Student: The target is a DUF4242 domain-containing protein from a Dehalococcoidia bacterium: MPLYRIRRDVGEISQEDLDAASFRAIVCAPQFPGLKWVRSYWDRFGGRLDCIYEAVNAEQLEEHARVSRIPCDEVSEVTEMLPDTYLHG

The starting nanobody, numbered sequentially along its chain, is: QVQLVESGGGLVQAGGSLRLSCAASGSISGNNIRGWYRQAPGKQRELVAAIDSSGLTYYADSVKGRFTISRDNAKNTVYLQMNSLKPGDTAVYYCNLLQFRGGRMHVYWGQGTQVTVSS

Backbone model:
């Protein structure tokens, strides 16, 4: 399944509003086969989220954001890099 | 393993009411979300209502004020009370369980129950 990074410009979002947005994202995800929230990174001072998803394509993630009412400012296909992949054990 | 069984669907006149039930067999523990989704002919499956383990609820705009989701943890059952039904509510209704265990989300679906709202 392709992996995507979504940049979300959220501004000065409170923890309470972020929790509510996260709940919407979770409950809307089952409408989209193959879409899976992997993790997110919240830059509080920069007012941005970077969310990592598995999805069939970028359009699926854009529609998920629309249905969930969450910002979706950039969607890029990415490849995960892990240190373990590059170590000889 | 969890199995979900819906009941309570049927044929009802517009303005009428139905109560859907979804019983879960198997162990439900930890953070979980129970939900109802529906799919009308020719349309994508859509969220109707959801409730988490703390009782926090969410409703699609199209059903707010008419539908109520609730849960009975002792019976491992979630309910959808549907009032003021409209022909546009006609769909197969699926219950859903999102269960968070070991850092992973497990997704379970019921088989669906038909709701038909006649004019």
């Amino acid at each position: 399944m392709p992996l995507y990074r979504i940049r979300r410009d959220v501004g000065e979002i409170s923890q309470e509003d972020l929790d509510a947005a996260s709940f919407r994202a979770i409950v809307c995800a089952p409408q989209f086969p193959g879409l899976k929230w992997v993790r997110s990174y919240w830059d509080r001072f920069g007012g941005r989220l970077d969310c990592i998803y598995e999805a069939v394509n970028a359009e699926q993630l854009e529609e998920h954001a629309r249905v969930s009412r969450i910002p979706c400012d950039e969607v890029s296909e990415v490849t995960e890099m892990l240190p373990d992949t590059y170590l000889h054990g | 393993q969890v199995q979900l069984v819906e009941s309570g669907g049927g044929l009802v006149q517009a303005g009428g009411s139905l109560r859907l039930s979804c019983a879960a067999s198997g162990s439900i523990s930890g953070n979980n979300i129970r939900g109802w989704y529906r799919q009308a002919p020719g349309k994508q499956r859509e969220l109707v209502a959801a409730i988490d383990s703390s009782g926090l609820t969410y409703y699609a705009d199209s059903v707010k004020g008419r539908f109520t989701i609730s849960r009975d943890n002792a019976k491992n059952t979630v309910y959808l009370q549907m009032n003021s039904l409209k022909p546009g509510d006609t769909a197969v209704y699926y219950c859903n369980l999102l269960q968070f265990r070991g850092g992973r989300m497990h997704v379970y679906w019921g088989q669906g129950t038909q709701v038909t709202v006649s004019s």

All structures and binding effects discussed here are computed, not measured.

What does p.Asp52Asn do?

Tutor: It is predicted to stabilize the complex, and this mutant becomes the working design. In the binder's CDR2, both Asp52 and Asn52 rest against target Phe23, and a neutral amide may be easier to bury beside that ring than a charge. The gain comes although binder Ile33 and Tyr58 lose contact with target Val27.

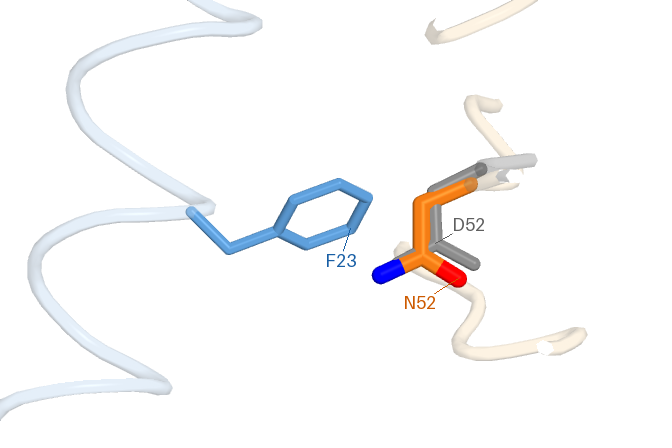
The p.Asp52Asn substitution beside target Phe23, with the old side chain gray, the new one orange and the target blue. Dashes in these pictures mark polar contacts in a single prediction; the text goes by what most predictions agree on, which may be fewer bonds.

Student: How about p.Ala50Asn with p.Thr57His?

Tutor: This CDR2 pair is predicted to destabilize the complex greatly. Binder Ala50 sits against target Val27, while Thr57 only grazes target Phe23. The mutant has no reliable pose, so crowding by the larger side chains is just a possibility.

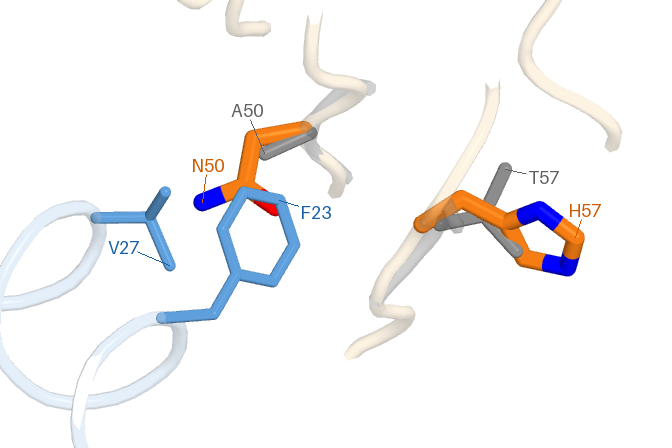
The p.Ala50Asn and p.Thr57His mutant laid onto the earlier pose, with target Phe23 and Val27.

Student: And p.Ile33Val, in CDR1?

Tutor: Predicted stability is about the same, so Ile33 stays. Valine is smaller but still hydrophobic, and it keeps the contact with target Phe23. Binder Tyr58 also regains target Val27.

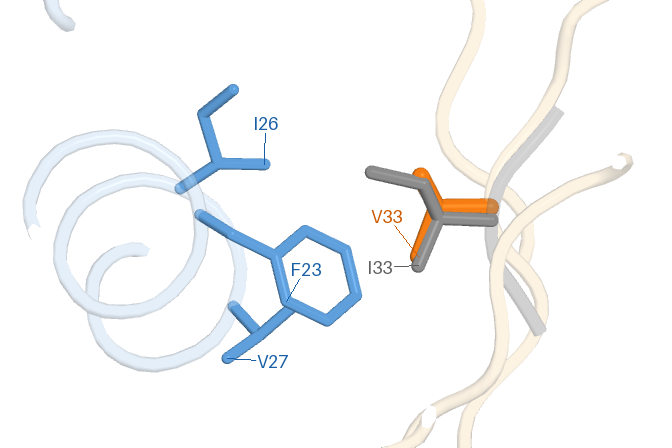
The p.Ile33Val substitution with target Phe23, Ile26 and Val27.

Student: What happens with p.Met105Leu?

Tutor: It is predicted to destabilize the complex and is dropped. Met105, in CDR3, brushes target Ile26, whereas leucine finds no lasting contact. The branched side chain may lack methionine's reach.

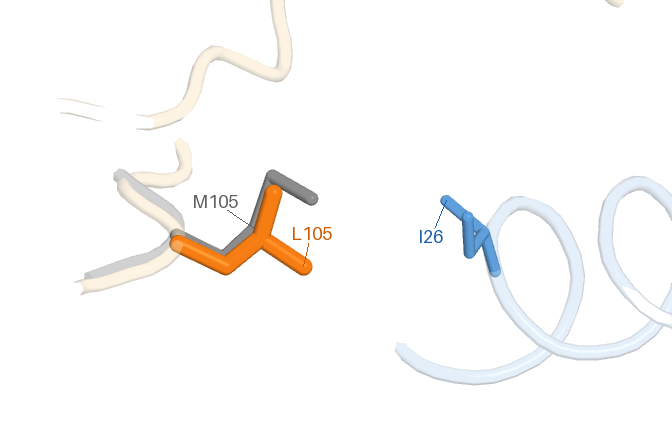
The p.Met105Leu substitution with target Ile26.

Student: What about p.Ala50Ile plus p.Thr57Val?

Tutor: Strong destabilization is predicted. The binder can no longer be placed with confidence, so nothing shows what replaces its Ala50 against target Val27 or its Thr57 near target Phe23. Polar and hydrophobic pairs both fare badly here, hinting that position 50 has little room, though position 57 changes each time too.

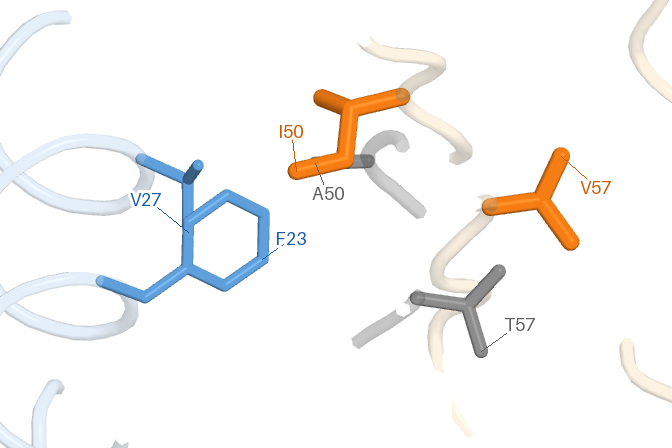
The p.Ala50Ile and p.Thr57Val substitutions with target Phe23 and Val27.

Student: How does p.Tyr58Phe with p.Asn96Asp fare?

Tutor: The complex is predicted to be much less stable. In CDR2, Phe58 keeps tyrosine's contacts with target Phe23 and Arg24 and adds Val27 and Arg69. In CDR3, residue 96 skims target Pro30 before and after. These contacts don't explain the loss, although a poorly solvated new charge could contribute.

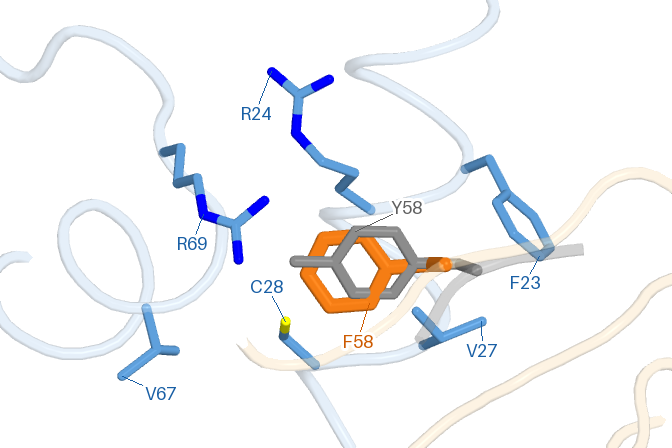
The p.Tyr58Phe substitution with target Phe23, Arg24, Val27 and Arg69.

Student: And p.Ser29Pro together with p.Ile33Phe?

Tutor: These CDR1 substitutions are predicted to stabilize the complex, and both enter the working design. Where Ile33 meets only target Phe23, Phe33 spans Phe23, Ile26 and Val27, a hydrophobic helix face that plausibly suits a broad ring. Binder Leu47, Ala50 and Leu56 gain target Cys28, Phe23 and Ala20, respectively, while binder Tyr58 leaves Phe23. Residue 29 has no persistent contact in either form, but proline could shape the loop, so the credit belongs to the pair.

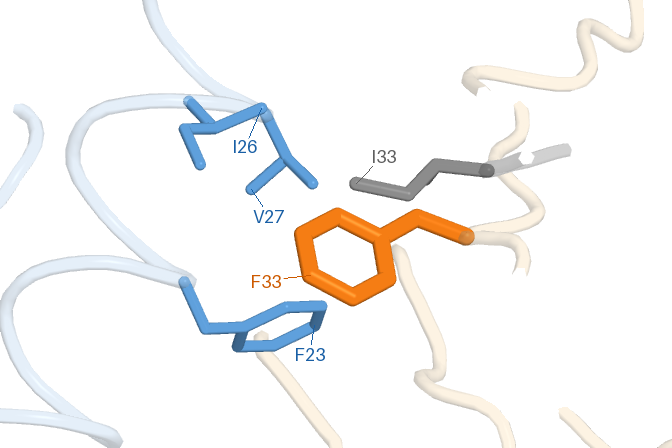
The p.Ile33Phe substitution with target Phe23, Ile26 and Val27.

Student: What comes of p.Phe33His and p.Ala50Thr?

Tutor: They are predicted to destabilize the complex severely. His33 retains only target Phe23, Thr50 retains only target Val27, and binder Leu47 loses target Val27 and Cys28. More polar side chains seem to cover this greasy patch poorly.

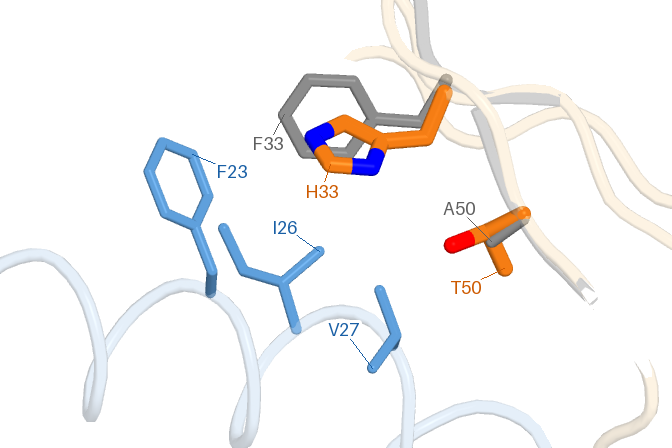
The p.Phe33His and p.Ala50Thr substitutions with target Phe23, Ile26 and Val27, the old binder laid onto the new pose.

Student: What does p.Ala50Tyr do alone?

Tutor: A large destabilization is predicted. Alanine's methyl group nestles against target Phe23 and Val27, and with tyrosine no dependable pose emerges. This isolates position 50 and supports the inference that space is tight, since every mutant enlarging it has fared badly.

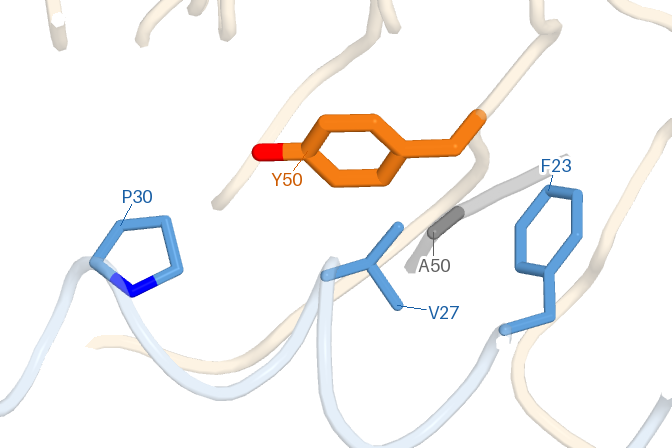
The p.Ala50Tyr substitution with target Phe23, Val27 and Pro30.

Student: How about p.Ile51Glu with p.Leu56Ile, both in CDR2?

Tutor: The mutant is predicted to destabilize the complex sharply. Glu51 loses isoleucine's faint touch on target Phe23, and Ile56 keeps Phe23 but gives up target Ala20. Binder Ala50 and Met105 lose packing too, and a backbone hydrogen bond from binder Tyr59 to target Arg69 disappears. The new charge or the altered branching may unsettle the loop.

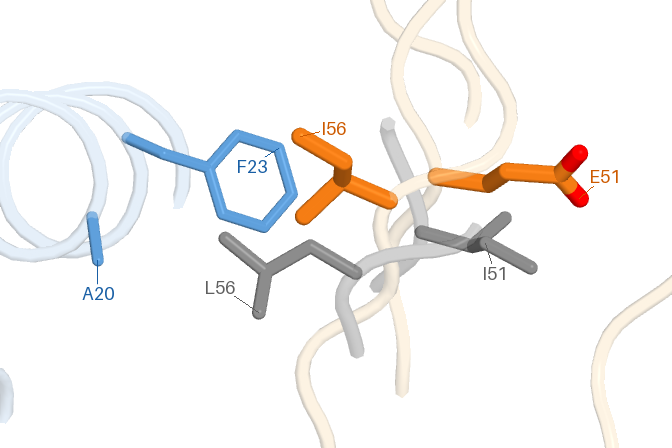
The p.Ile51Glu and p.Leu56Ile substitutions with target Ala20 and Phe23.

Student: And p.Ile51Phe with p.Leu56Phe?

Tutor: That pair is predicted to destabilize the complex as well, though less severely. Residue 51 still just grazes target Phe23, while Phe56 adds target Asp19 to Ala20 and Phe23. However, binder Ala50 parts from target Phe23, and binder Met105 from target Ile26. Extra bulk may disturb the neighboring fit.

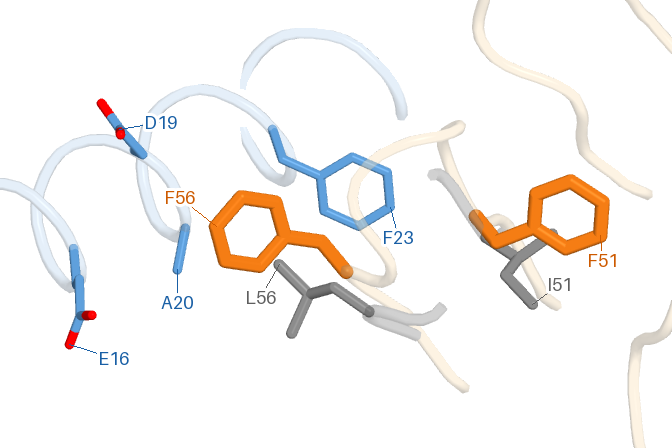
The p.Ile51Phe and p.Leu56Phe substitutions with target Glu16, Asp19, Ala20 and Phe23.

Student: What if p.Leu56Phe comes with p.Tyr58Phe?

Tutor: Predicted stability is essentially unchanged, and the working design stands. Phe56 covers target Ala20 and Phe23 as leucine does. Lacking a hydroxyl, Phe58 loses the hydrogen bond to the backbone of target Val67, but it picks up Phe23, perhaps in compensation. Its tolerance here casts suspicion on Asp96 in the earlier pair, although the backgrounds differ.

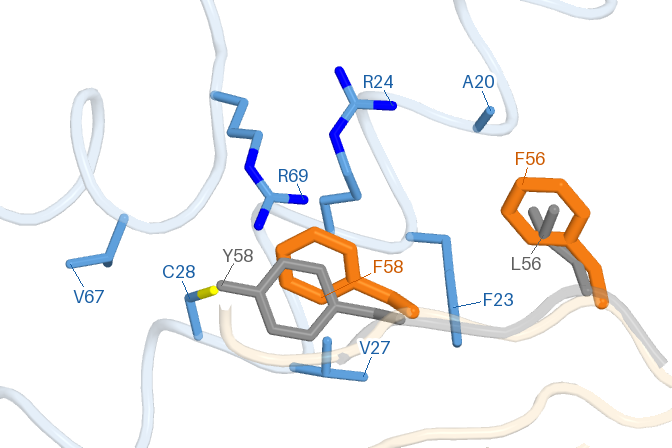
The p.Leu56Phe and p.Tyr58Phe substitutions with target Ala20, Phe23, Arg24, Cys28, Val67 and Arg69.

Student: What is the effect of p.Phe33Glu and p.Leu56Val?

Tutor: They come out roughly neutral in the prediction and are not kept. The binder adopts another pose, in which Glu33 leaves the hydrophobic patch, meets target Ala20 and forms a salt bridge with target Arg24. Val56 makes no consistent contact. This therefore doesn't show that a charge is tolerated where Phe33 sits.

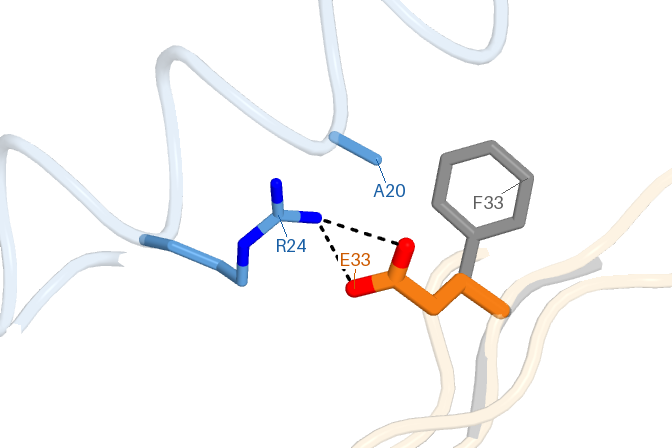
The p.Phe33Glu substitution with target Ala20 and Arg24, the old binder laid onto the new pose.

Student: And p.Leu98Phe with p.Met105Leu, in CDR3?

Tutor: Together they are predicted to stabilize the complex, and both join the working design. Phe98 keeps leucine's contacts with target Ile26 and Val27 and extends to Pro30, while Leu105 lets go of Ile26. Binder Glu46 gains target Gln31 and binder Tyr58 gains target Ser68, though some contacts elsewhere lapse. Since p.Met105Leu alone is unfavorable in an earlier background, the wider ring at 98 is the likelier source of the gain.

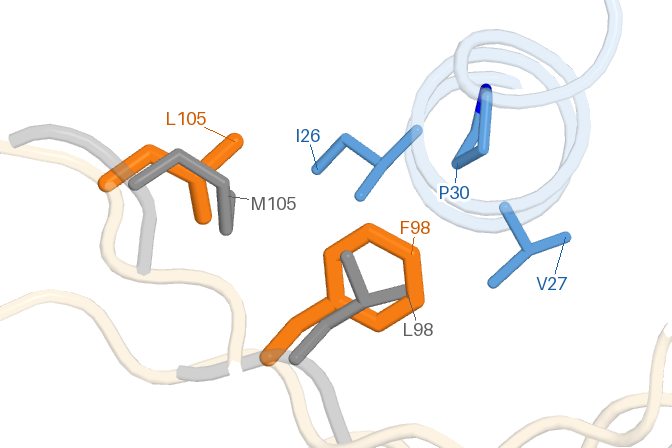
The p.Leu98Phe and p.Met105Leu substitutions with target Ile26, Val27 and Pro30.

Student: What about p.Phe33Ile plus p.Ile51Thr?

Tutor: The prediction is a destabilized complex. Ile33 holds target Phe23 and Ile26 but misses Val27, and residue 51 remains marginal against Phe23. That fits a preference for a ring at 33, but threonine may carry its own cost.

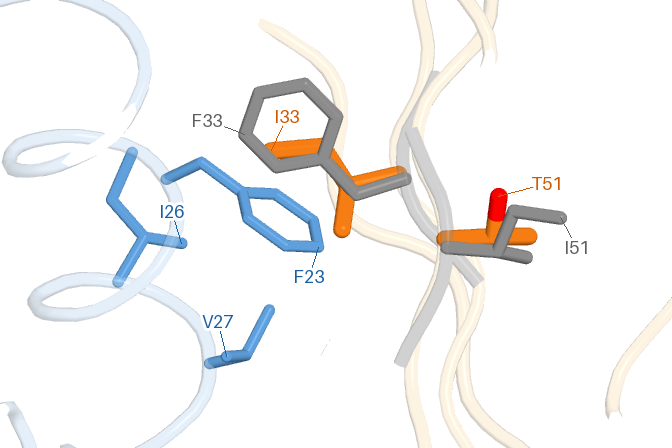
The p.Phe33Ile and p.Ile51Thr substitutions with target Phe23, Ile26 and Val27.

Student: How does p.Leu56Phe do with p.Tyr58Asp?

Tutor: This combination is predicted to destabilize the complex. Residue 56 keeps the same partners. Asp58 forms a salt bridge with target Arg69 but loses target Cys28, Ser68 and the hydrogen bond to Val67. Binder Asp61 meanwhile loses its own bridge to Arg69, so the mutant seems to swap one ion pair for another while sacrificing packing.

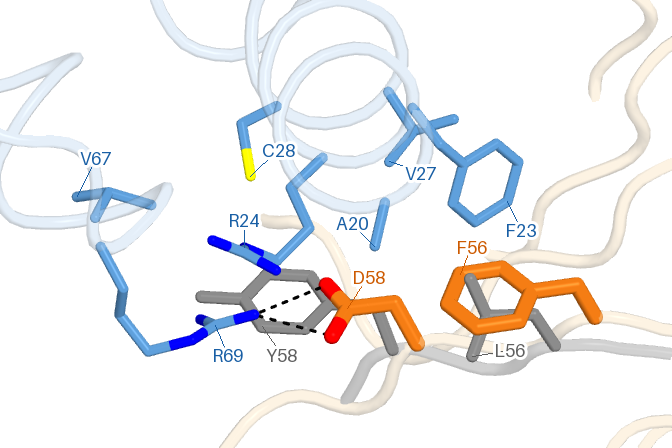
The p.Leu56Phe and p.Tyr58Asp substitutions with target Ala20, Phe23, Arg24, Cys28, Val67 and Arg69.

Student: And p.Tyr58Thr with p.Phe98Leu?

Tutor: They are predicted to destabilize the complex greatly. Thr58 touches only target Phe23, giving up Arg24, Cys28, Ser68 and the bond to Val67, while Leu98 keeps only target Ile26. The smaller side chains probably cannot span these surfaces, but their shares of the loss can't be separated.

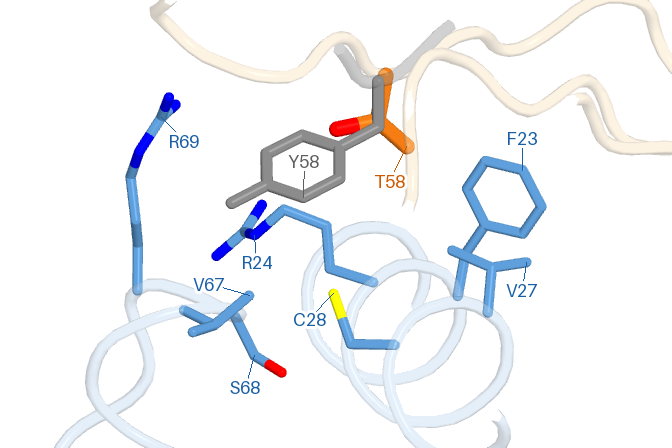
The p.Tyr58Thr substitution with target Phe23, Arg24, Cys28, Val67 and Ser68.

Student: What do p.Phe33Asp and p.Asn52Phe give?

Tutor: Heavy destabilization is predicted. Both original residues lie against target Phe23, and the mutant has no trustworthy pose. A charge facing the hydrophobic patch, added bulk at 52, or both could be responsible.

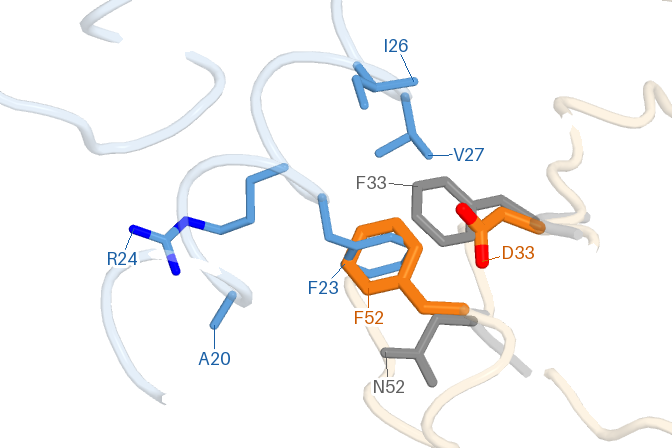
The p.Phe33Asp and p.Asn52Phe mutant laid onto the earlier pose, with target Ala20, Phe23, Arg24, Ile26 and Val27.

Student: Which design is best overall?

Tutor: The one carrying p.Ser29Pro, p.Ile33Phe, p.Asp52Asn, p.Leu98Phe and p.Met105Leu. It is predicted to form a far more stable complex than the starting nanobody, with a confidently modelled interface.

Its sequence is: QVQLVESGGGLVQAGGSLRLSCAASGSIPGNNFRGWYRQAPGKQRELVAAINSSGLTYYADSVKGRFTISRDNAKNTVYLQMNSLKPGDTAVYYCNLFQFRGGRLHVYWGQGTQVTVSS

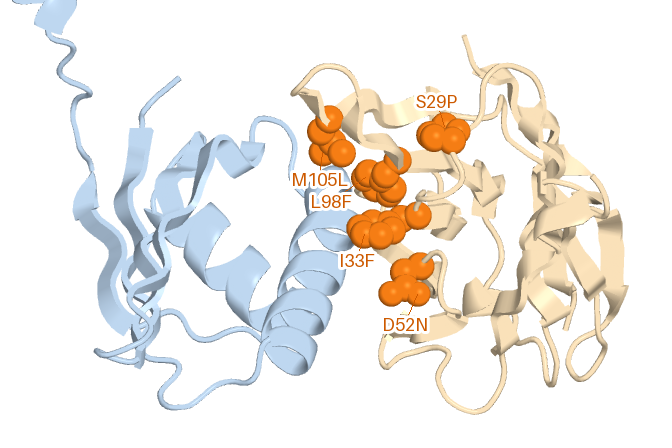
The whole final complex, with the target pale blue, the binder pale orange and side chains that differ from the start as orange spheres.

Student: So what does this target want from a binder?

Tutor: The predictions favor broad hydrophobic cover over target Phe23, Ile26, Val27 and Pro30, supplied by phenylalanines at binder positions 33 and 98. In CDR2 they favor tiny Ala50, neutral Asn52, a hydrophobic residue such as leucine at 56, and an aromatic ring at 58, where tyrosine also bonds to the backbone of target Val67.

The framework takes part too, although no mutant probes it. Binder Tyr37, Glu46, Leu47 and Trp109 line the target's Val27, Pro30 and Gln31, and binder Asp61 pairs with target Arg69.

The predictions argue against enlarging Ala50 and, less certainly because those substitutions come in pairs, against replacing Ile51, putting small polar residues at 58, or adding acidic groups around the hydrophobic patch.